# Mutating a minibinder against bacterial thioredoxin

The target was bacterial thioredoxin, a small protein that reduces disulfide bonds. The site was a patch of loops and an adjoining helix, and the binder was a helical miniprotein of 90 residues.

Target sequence: MVKQVTDATFASETKNGVVLIDFWAPWCGPCRIQGPILDELAAEMGDKVTIAKVDVDQNPATASKFGIMSIPTLMVKKDDKVVETLVGVHRKEQLASILEKYL

Starting binder: ESLMQKFSKIMIDEMKDFVKKELKDEEVKKKFNLYFMFFEYVLEKLVEGKITREEARKLFKKKMSDEDAEKLMKFLDKMVKKYKKFKKNQ

Co-folded model of the target and the binder:
């Protein structure tokens, strides 16, 4: 299941294991394409990964902390270290392949 | 990379300077990344003809004071002119 995280919960919810974070906003058209892809990815990968979404309109501090200047942006963390930053919409198979590298 | 993404790299330093010097709202200054991304969104919709200048004004007024929104409208007008010149040179 894709988690919705906030400025207050980001650190605790994304610190362990392999985490994919989607920085998005309601007014972002391409973000609407990315969302369903992440739902499918979460269903397929189960507990192997944590998939989280940050609404940058409501949670601007996290976007600022990581220098997010374009959305959608996907960020991969492994044990609290940023290992990938992917700008734009990405396909499920590509994301799965990238995440598998860090399992 | 889209044409707007290329233009945004040109625009970002000018917008940082504009926000620092011209806007009064400290939250806008603190949240520059958010407001830049939102501005880029509005600019793109405007130059694509998907919104009007008045719709852009209303969108800005939802996120900041009326005074700062009007200053940002003037900056938007400037960026529309620069974008058109940039696009012509591509």
């Amino acid at each position: 299941m894709v988690k919705q995280v906030t400025d207050a919960t980001f650190a605790s919810e994304t610190k362990n294991g392999v985490v994919l974070i989607d920085f998005w906003a309601p007014w972002c058209g391409p973000c609407r394409i990315q969302g369903p892809i992440l739902d499918e990815l979460a269903a397929e990968m189960g507990d192997k990964v944590t998939i989280a979404k940050v609404d940058v309109d409501q949670n601007p501090a996290t976007a600022s902390k990581f220098g997010i200047m374009s959305i959608p942006t996907l960020m991969v963390k492994k044990d609290d270290k940023v290992v990938e930053t992917l700008v734009g919409v990405h396909r499920k198979e590509q994301l799965a392949s990238i995440l598998e590298k860090y399992l | 990379e889209s044409l707007m993404q290329k233009f945004s790299k040109i625009m970002i330093d000018e917008m940082k300077d504009f926000v620092k010097k011209e806007l009064k709202d400290e939250e806008v200054k603190k949240k520059f990344n958010l407001y830049f991304m939102f501005f880029e969104y509005v600019l793109e919709k405007l130059v694509e003809g998907k919104i009007t200048r008045e719709e852009a004004r209303k969108l800005f007024k939802k996120k900041m004071s009326d005074e700062d929104a009007e200053k940002l409208m003037k900056f938007l007008d400037k960026m529309v002119k620069k974008y058109k010149k940039f696009k012509k040179n591509q």

Binder helix 3 supplied most of the starting interface. Its F38 and Y41 lay against target W27, L34 against target V56, D57 and P60, and M37 along target loop I68 to I71. Binder N33 hydrogen-bonded to that loop's backbone.

All structures and outcomes here were computed, and none was tested experimentally. Each mutant was built on and compared with the incumbent, the best design so far. Residues belong to the binder unless labelled as the target's.

## 1. F32Y and N33L

F32Y with N33L left the binder's predicted hold looser than the starting design's. N33 had hydrogen-bonded to the backbone of target I68, while F32 only grazed target M69. The mutant could not be placed reliably, but leucine's inability to form a side-chain hydrogen bond offered a plausible cause.

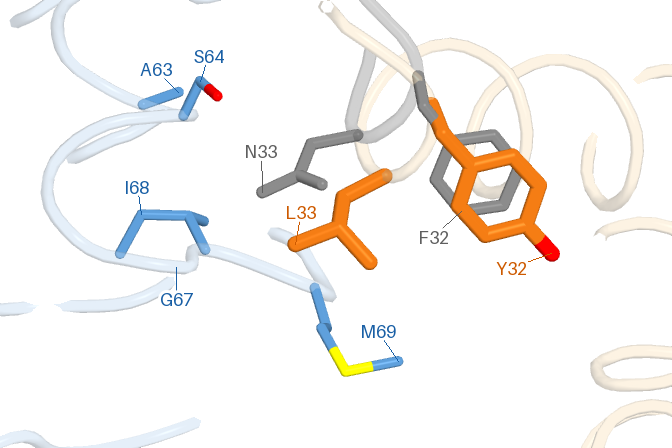
N33L and F32Y, with old side chains gray, new ones orange, and target residues, including I68 and M69, blue. In every panel, a dashed line is a polar contact in that particular model; only those that persist from model to model count as bonds in the text.

## 2. N33K and F36M

N33K and F36M brought a predicted loss in complex formation. Both original residues had rested on target M69, and no dependable pose emerged for their replacements. Flexible chains may have fitted this loop less well than a short amide and a flat ring.

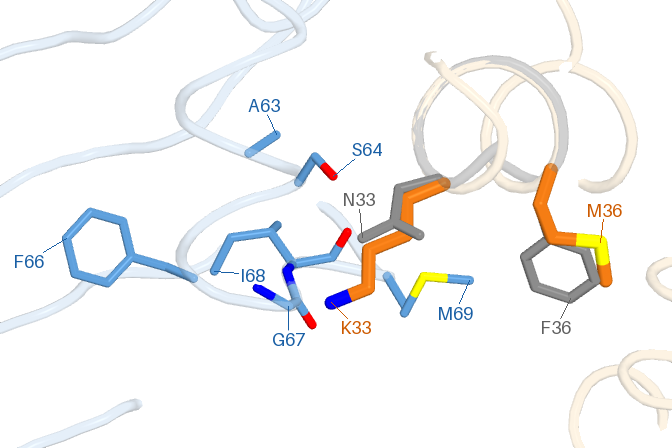
N33K and F36M overlaid on the incumbent's pose, near target G67, I68 and M69.

## 3. F36T and Y41L

The F36T, Y41L mutant was predicted to bind far worse. It removed the rings that had covered target M69 and W27, respectively. Its placement was uncertain, but the smaller side chains presumably buried less of those hydrophobic residues.

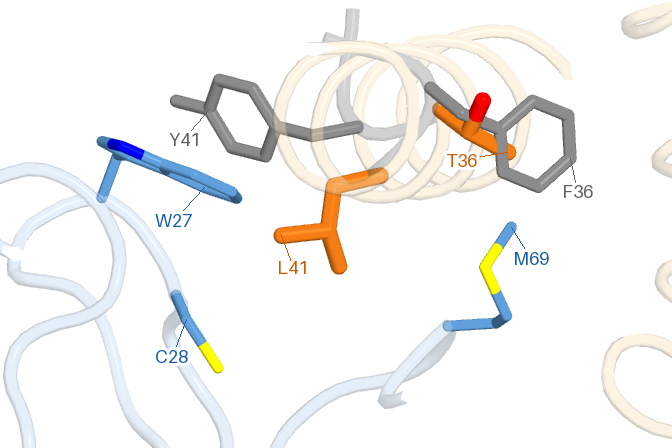
Y41L and F36T with target W27, C28 and M69.

## 4. L34F and F38Y

The L34F, F38Y mutant was a keeper, with better predicted binding, and became the incumbent. F34 retained leucine's contacts with target V56, D57 and P60, Y38 stayed on target W27, and N33 gained contact with target S64. The larger ring at 34 may have covered its patch more fully, although neither mutation was tested alone.

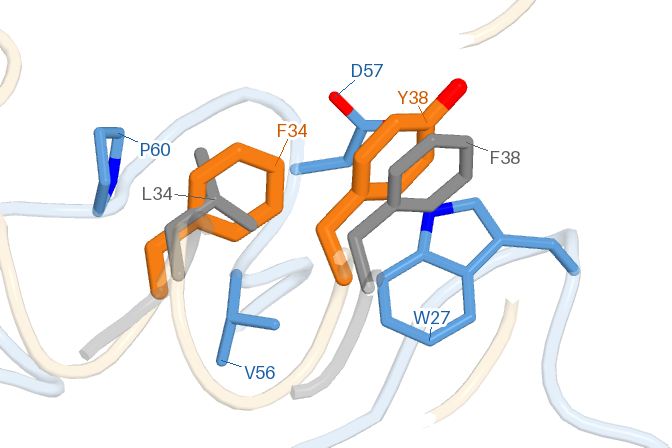
L34F and F38Y with target W27, V56, D57 and P60.

## 5. F34L, M37L and K63I

F34L, M37L and K63I left the modelled hold far looser, with no trustworthy pose. They removed the new ring, reshaped the side chain lying along target I68 to I71, and deleted the charge behind K63's salt bridge to target D57. Any of these could have contributed.

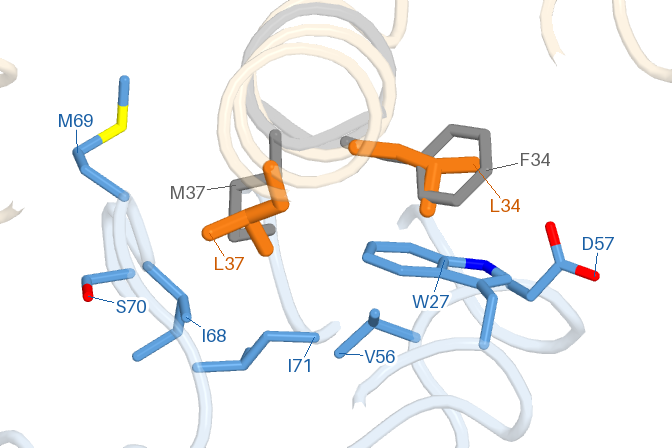
M37L and F34L with target W27, V56, D57 and I68 to I71.

## 6. K31N, M37V and E40Q

K31N, M37V and E40Q produced a large predicted gain in complex formation, and all were carried forward. N31 stayed against target P60. V37 kept methionine's contacts with target M69 and I71 and touched target W27 in place of I68 and S70. Where E40 had lacked a steady contact, Q40 hydrogen-bonded to the backbone of target M69. N33 also reached target G67.

Compact valine may have let the helix settle against the loop, and glutamine can donate a hydrogen bond where glutamate cannot, but their contributions were not separated.

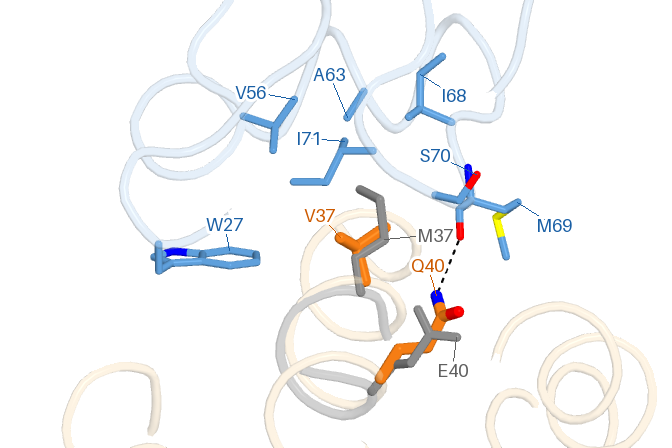
M37V and E40Q with target W27 and I68 to I71.

## 7. Y38E and Y41H

The Y38E, Y41H mutant was expected to bind far worse. Both tyrosines had leaned on target W27. No reliable new contacts could be read, but a carboxylate and a small polar ring were probably poor partners for a broad indole.

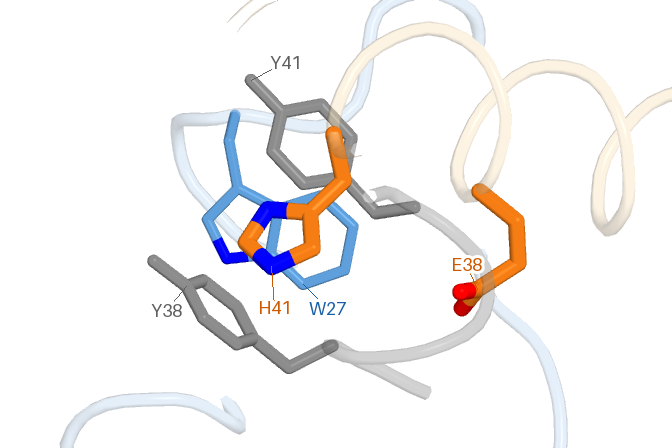
Y41H and Y38E beside target W27.

## 8. N31V, N33Q and F36I

The N31V, N33Q, F36I mutant was dropped, its predicted binding far worse. V31 added target A61 and S64 to its contacts, and both Q33 and the K30 backbone hydrogen-bonded to target S64. However, position 33 lost its bond to the target I68 backbone, and I36 only brushed target M69. New contacts on the target helix apparently could not replace those on the loop.

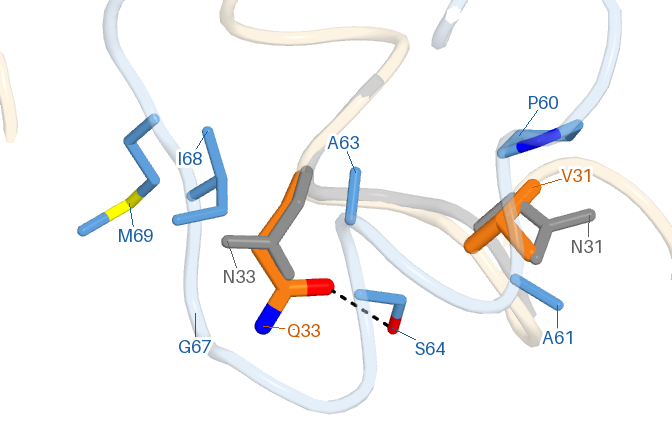
N33Q and N31V with target P60, A61, S64 and I68.

## 9. I12W, F34Y and Y41K

I12W, F34Y and Y41K made the computed hold far looser and the pose uncertain. I12 had touched target M69, F34 target W27, V56, D57 and P60, and Y41 target W27. Crowding at 12, a buried hydroxyl at 34 and the missing ring at 41 were all possible causes.

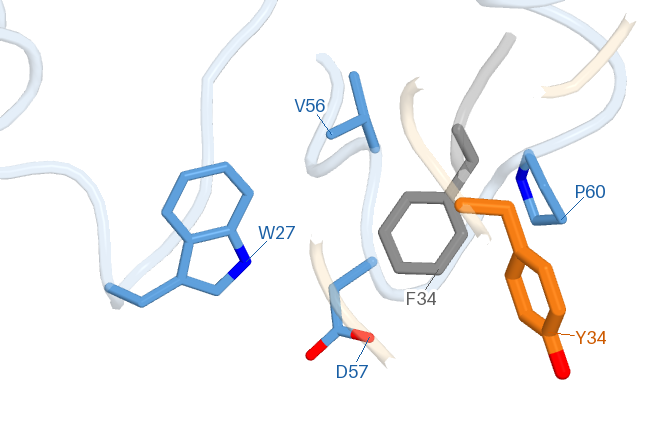
F34Y with target W27, V56, D57 and P60.

## 10. F32M, V37E and Y41H

For F32M, V37E and Y41H, the predicted consequence was a large loss in complex formation. V37 had sat among target W27, M69 and I71, hydrophobic surroundings in which a charge would likely be costly. Without a reliable pose, that effect could not be distinguished from those of the other mutations.

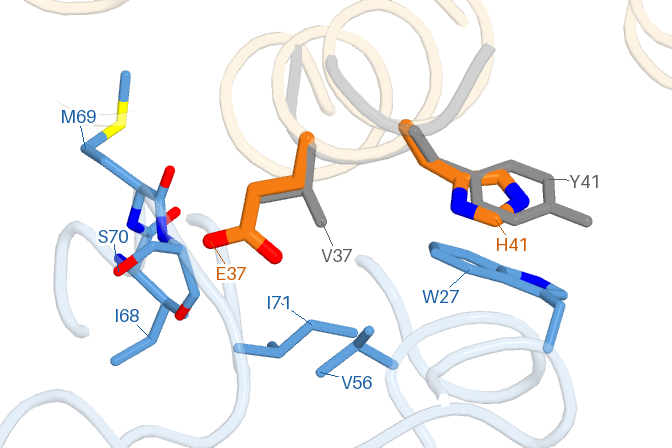
V37E and Y41H overlaid on the incumbent's pose, near target W27, M69 and I71.

## 11. F18A and K30R

The F18A, K30R mutant was predicted to bind about equally, so the incumbent stayed. Neither residue at 18 made steady target contact, and R30, like K30, only skimmed target S64. Both positions seemed peripheral to the interface.

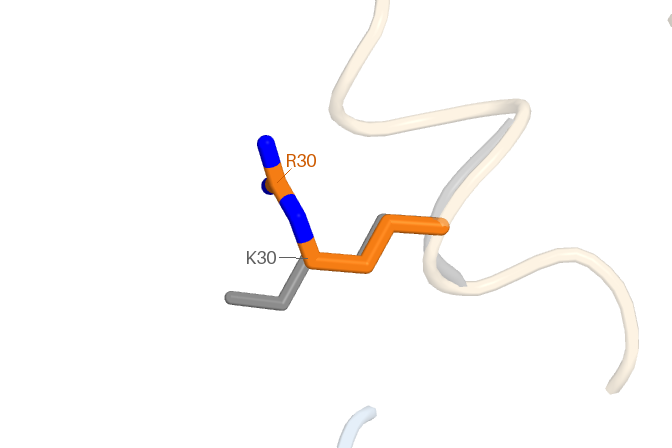
K30R, with no target residue near enough to draw.

## 12. N33I and F34H

The N33I, F34H mutant was discarded for far weaker predicted binding, and its pose was unresolved. Isoleucine could not reproduce asparagine's bond to the target I68 backbone, and histidine may have been too polar for the patch around target V56 and P60.

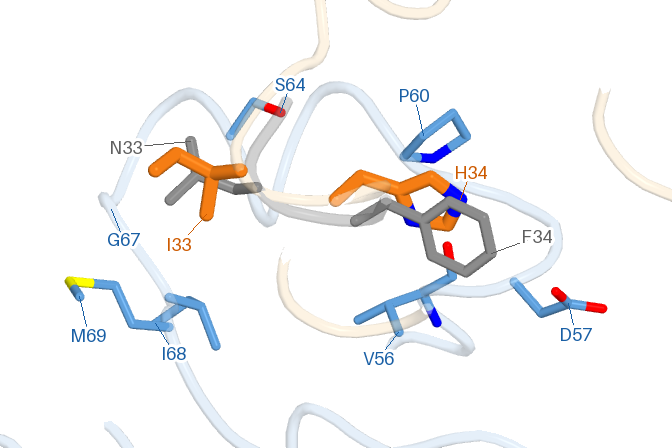
N33I and F34H with target V56, P60, S64 and I68.

## 13. N31V, F32H and K63N

N31V, F32H and K63N greatly loosened the predicted hold, leaving no credible pose. N31 had touched target P60, F32 had grazed target S64 and M69, and K63 had paired with target D57. As in mutant 5, losing the salt bridge was a possible but unisolated cause.

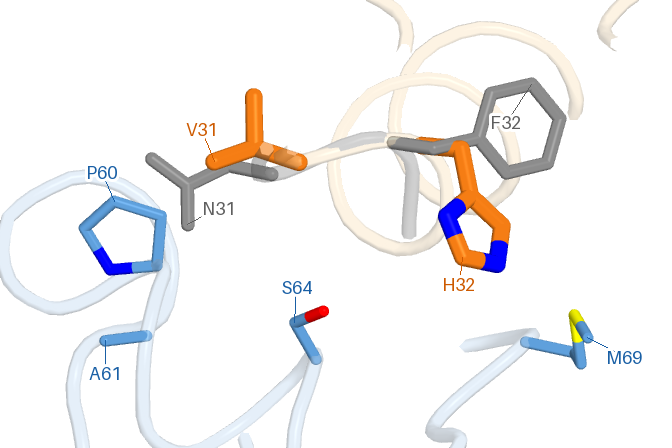
N31V and F32H with target P60, A61, S64 and M69.

## 14. N33D and Y41R

N33D and Y41R caused a large computed loss in complex formation. The new contacts were uncertain. Aspartate kept asparagine's shape but lacked the donor that probably bonded to the target I68 backbone, while arginine replaced a ring on target W27 with a flexible, charged chain.

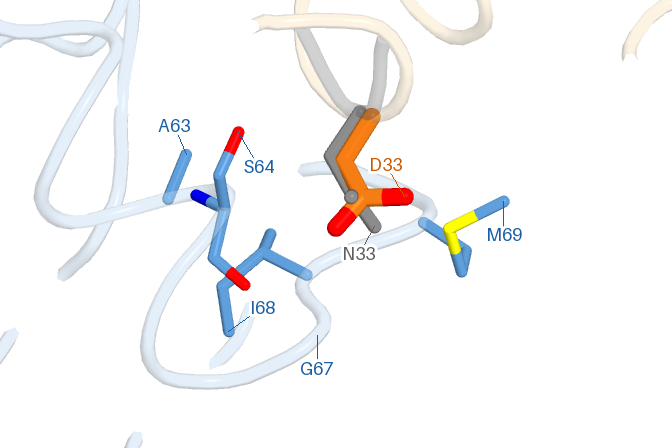
N33D overlaid on the incumbent's pose, near target S64, G67, I68 and M69.

## 15. M79Q and K81E

The M79Q, K81E mutant was expected to bind about as well as the incumbent and was not adopted. These helix 5 positions had no steady target contact before or after. N33 lost its contact with target M69 at no evident cost.

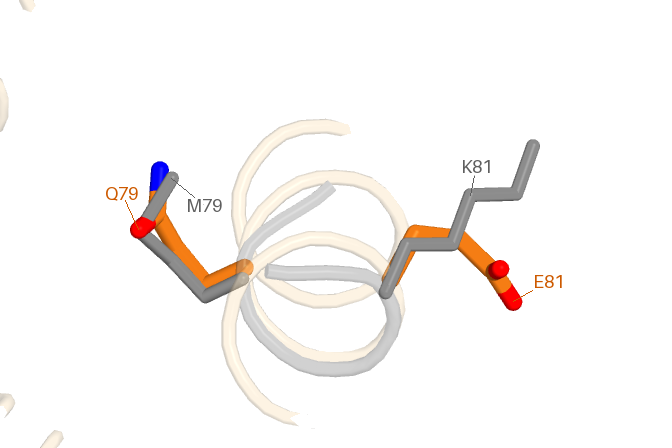
M79Q and K81E, with no target residue in drawing range.

## 16. N31E and Y41W

The N31E, Y41W mutant offered no predicted gain or loss and was set aside. E31 kept target P60, added target A61 and hydrogen-bonded to target S64. W41 stayed against target W27 and bonded to its backbone. A larger ring thus appeared acceptable, but extra hydrogen bonds brought no net benefit, perhaps because they replaced bonds to water.

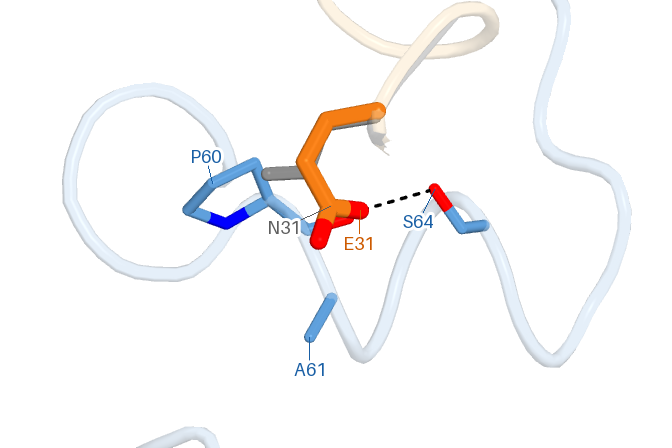
N31E with target P60, A61 and S64.

## 17. F36M, Y38Q and Y41F

F36M, Y38Q and Y41F left the modelled hold far looser, and the binder could not be positioned with confidence. Position 41 remained aromatic, so removing the rings of F36 from target M69 and Y38 from target W27 seemed the likelier explanation.

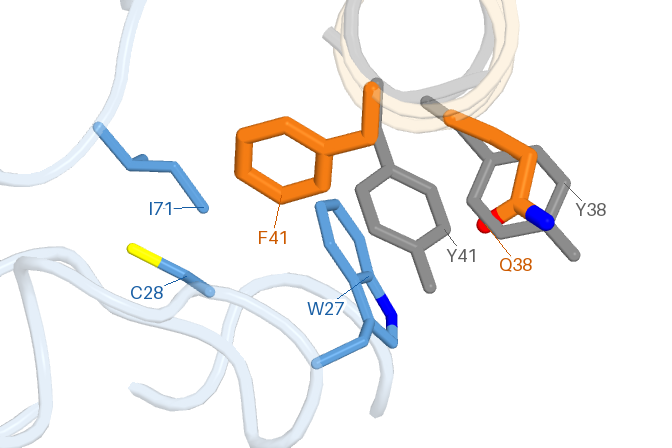
Y41F and Y38Q overlaid on the incumbent's pose, near target W27, C28 and I71.

## 18. Q40I and Y41F

Q40I and Y41F made no appreciable difference to predicted complex formation, and the incumbent stood. F41 still lay on target W27, suggesting that the tyrosine hydroxyl was dispensable. I40 made no steady contact, so Q40's bond to the target M69 backbone also looked optional and was unlikely to explain mutant 6 alone.

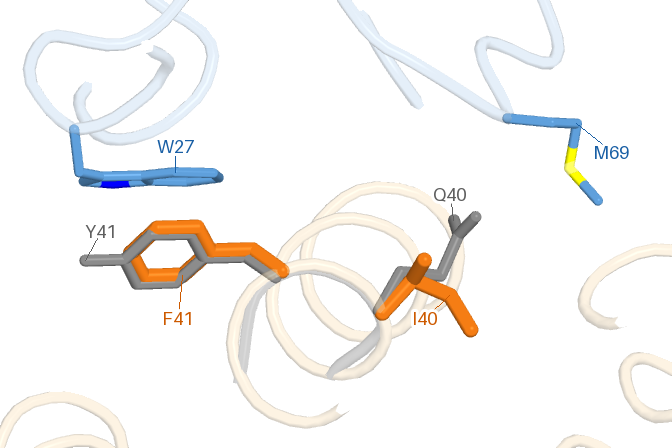
Y41F and Q40I with target W27 and M69.

## 19. E27K and K45E

The E27K, K45E mutant was predicted to bind better and became the incumbent. Neither binder position touched the target steadily before or after these charge reversals, so the contacts did not explain the gain.

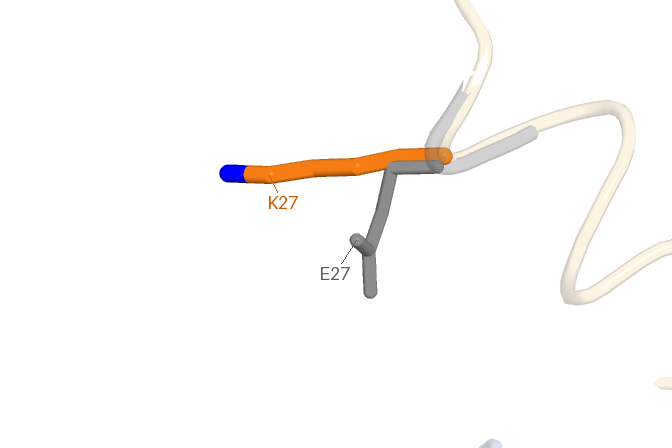
Binder E27K, with no target residue close enough to show.

## What the predictions favored

Mutant 19 was the best design overall, with a confidently modelled interface and far better predicted binding than the start. It carried E27K, K31N, L34F, M37V, F38Y, E40Q and K45E.

Final binder: ESLMQKFSKIMIDEMKDFVKKELKDEKVKKNFNFYFVYFQYVLEELVEGKITREEARKLFKKKMSDEDAEKLMKFLDKMVKKYKKFKKNQ

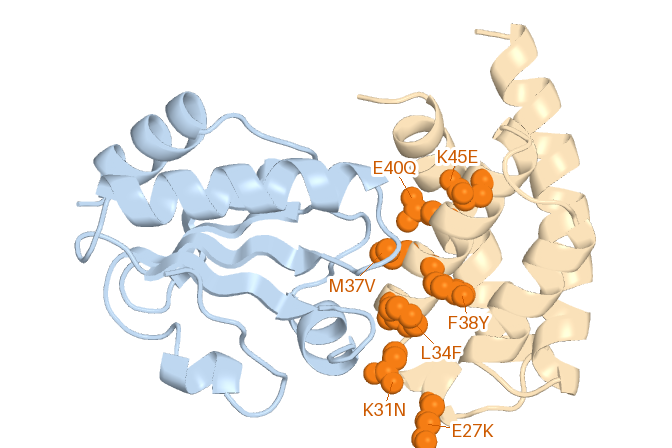
The final complex, with the target pale blue, the binder pale orange and side chains that differ from the start as orange spheres.

Because mutations always came in groups, preferences at single positions remained inferences. The predictions favored a largely hydrophobic face on helix 3: phenylalanine at 34 over target V56 and P60, compact valine at 37 between target W27 and the M69 to I71 loop, and F36 with helix 1's I12 on target M69. Target W27 was best served by large aromatic rings, with tyrosine at 38 and tyrosine, phenylalanine or tryptophan at 41.

The favored polar anchors were asparagine at 33 for the target I68 backbone and lysine at 63 for target D57. Positions 31 and 40 allowed some variation. The predictions argued against replacing either anchor, stripping the rings from 36, 38 or 41, putting charged or strongly polar side chains at 34, 37, 38 or 41, and trading contacts on the target loop for hydrogen bonds to target S64.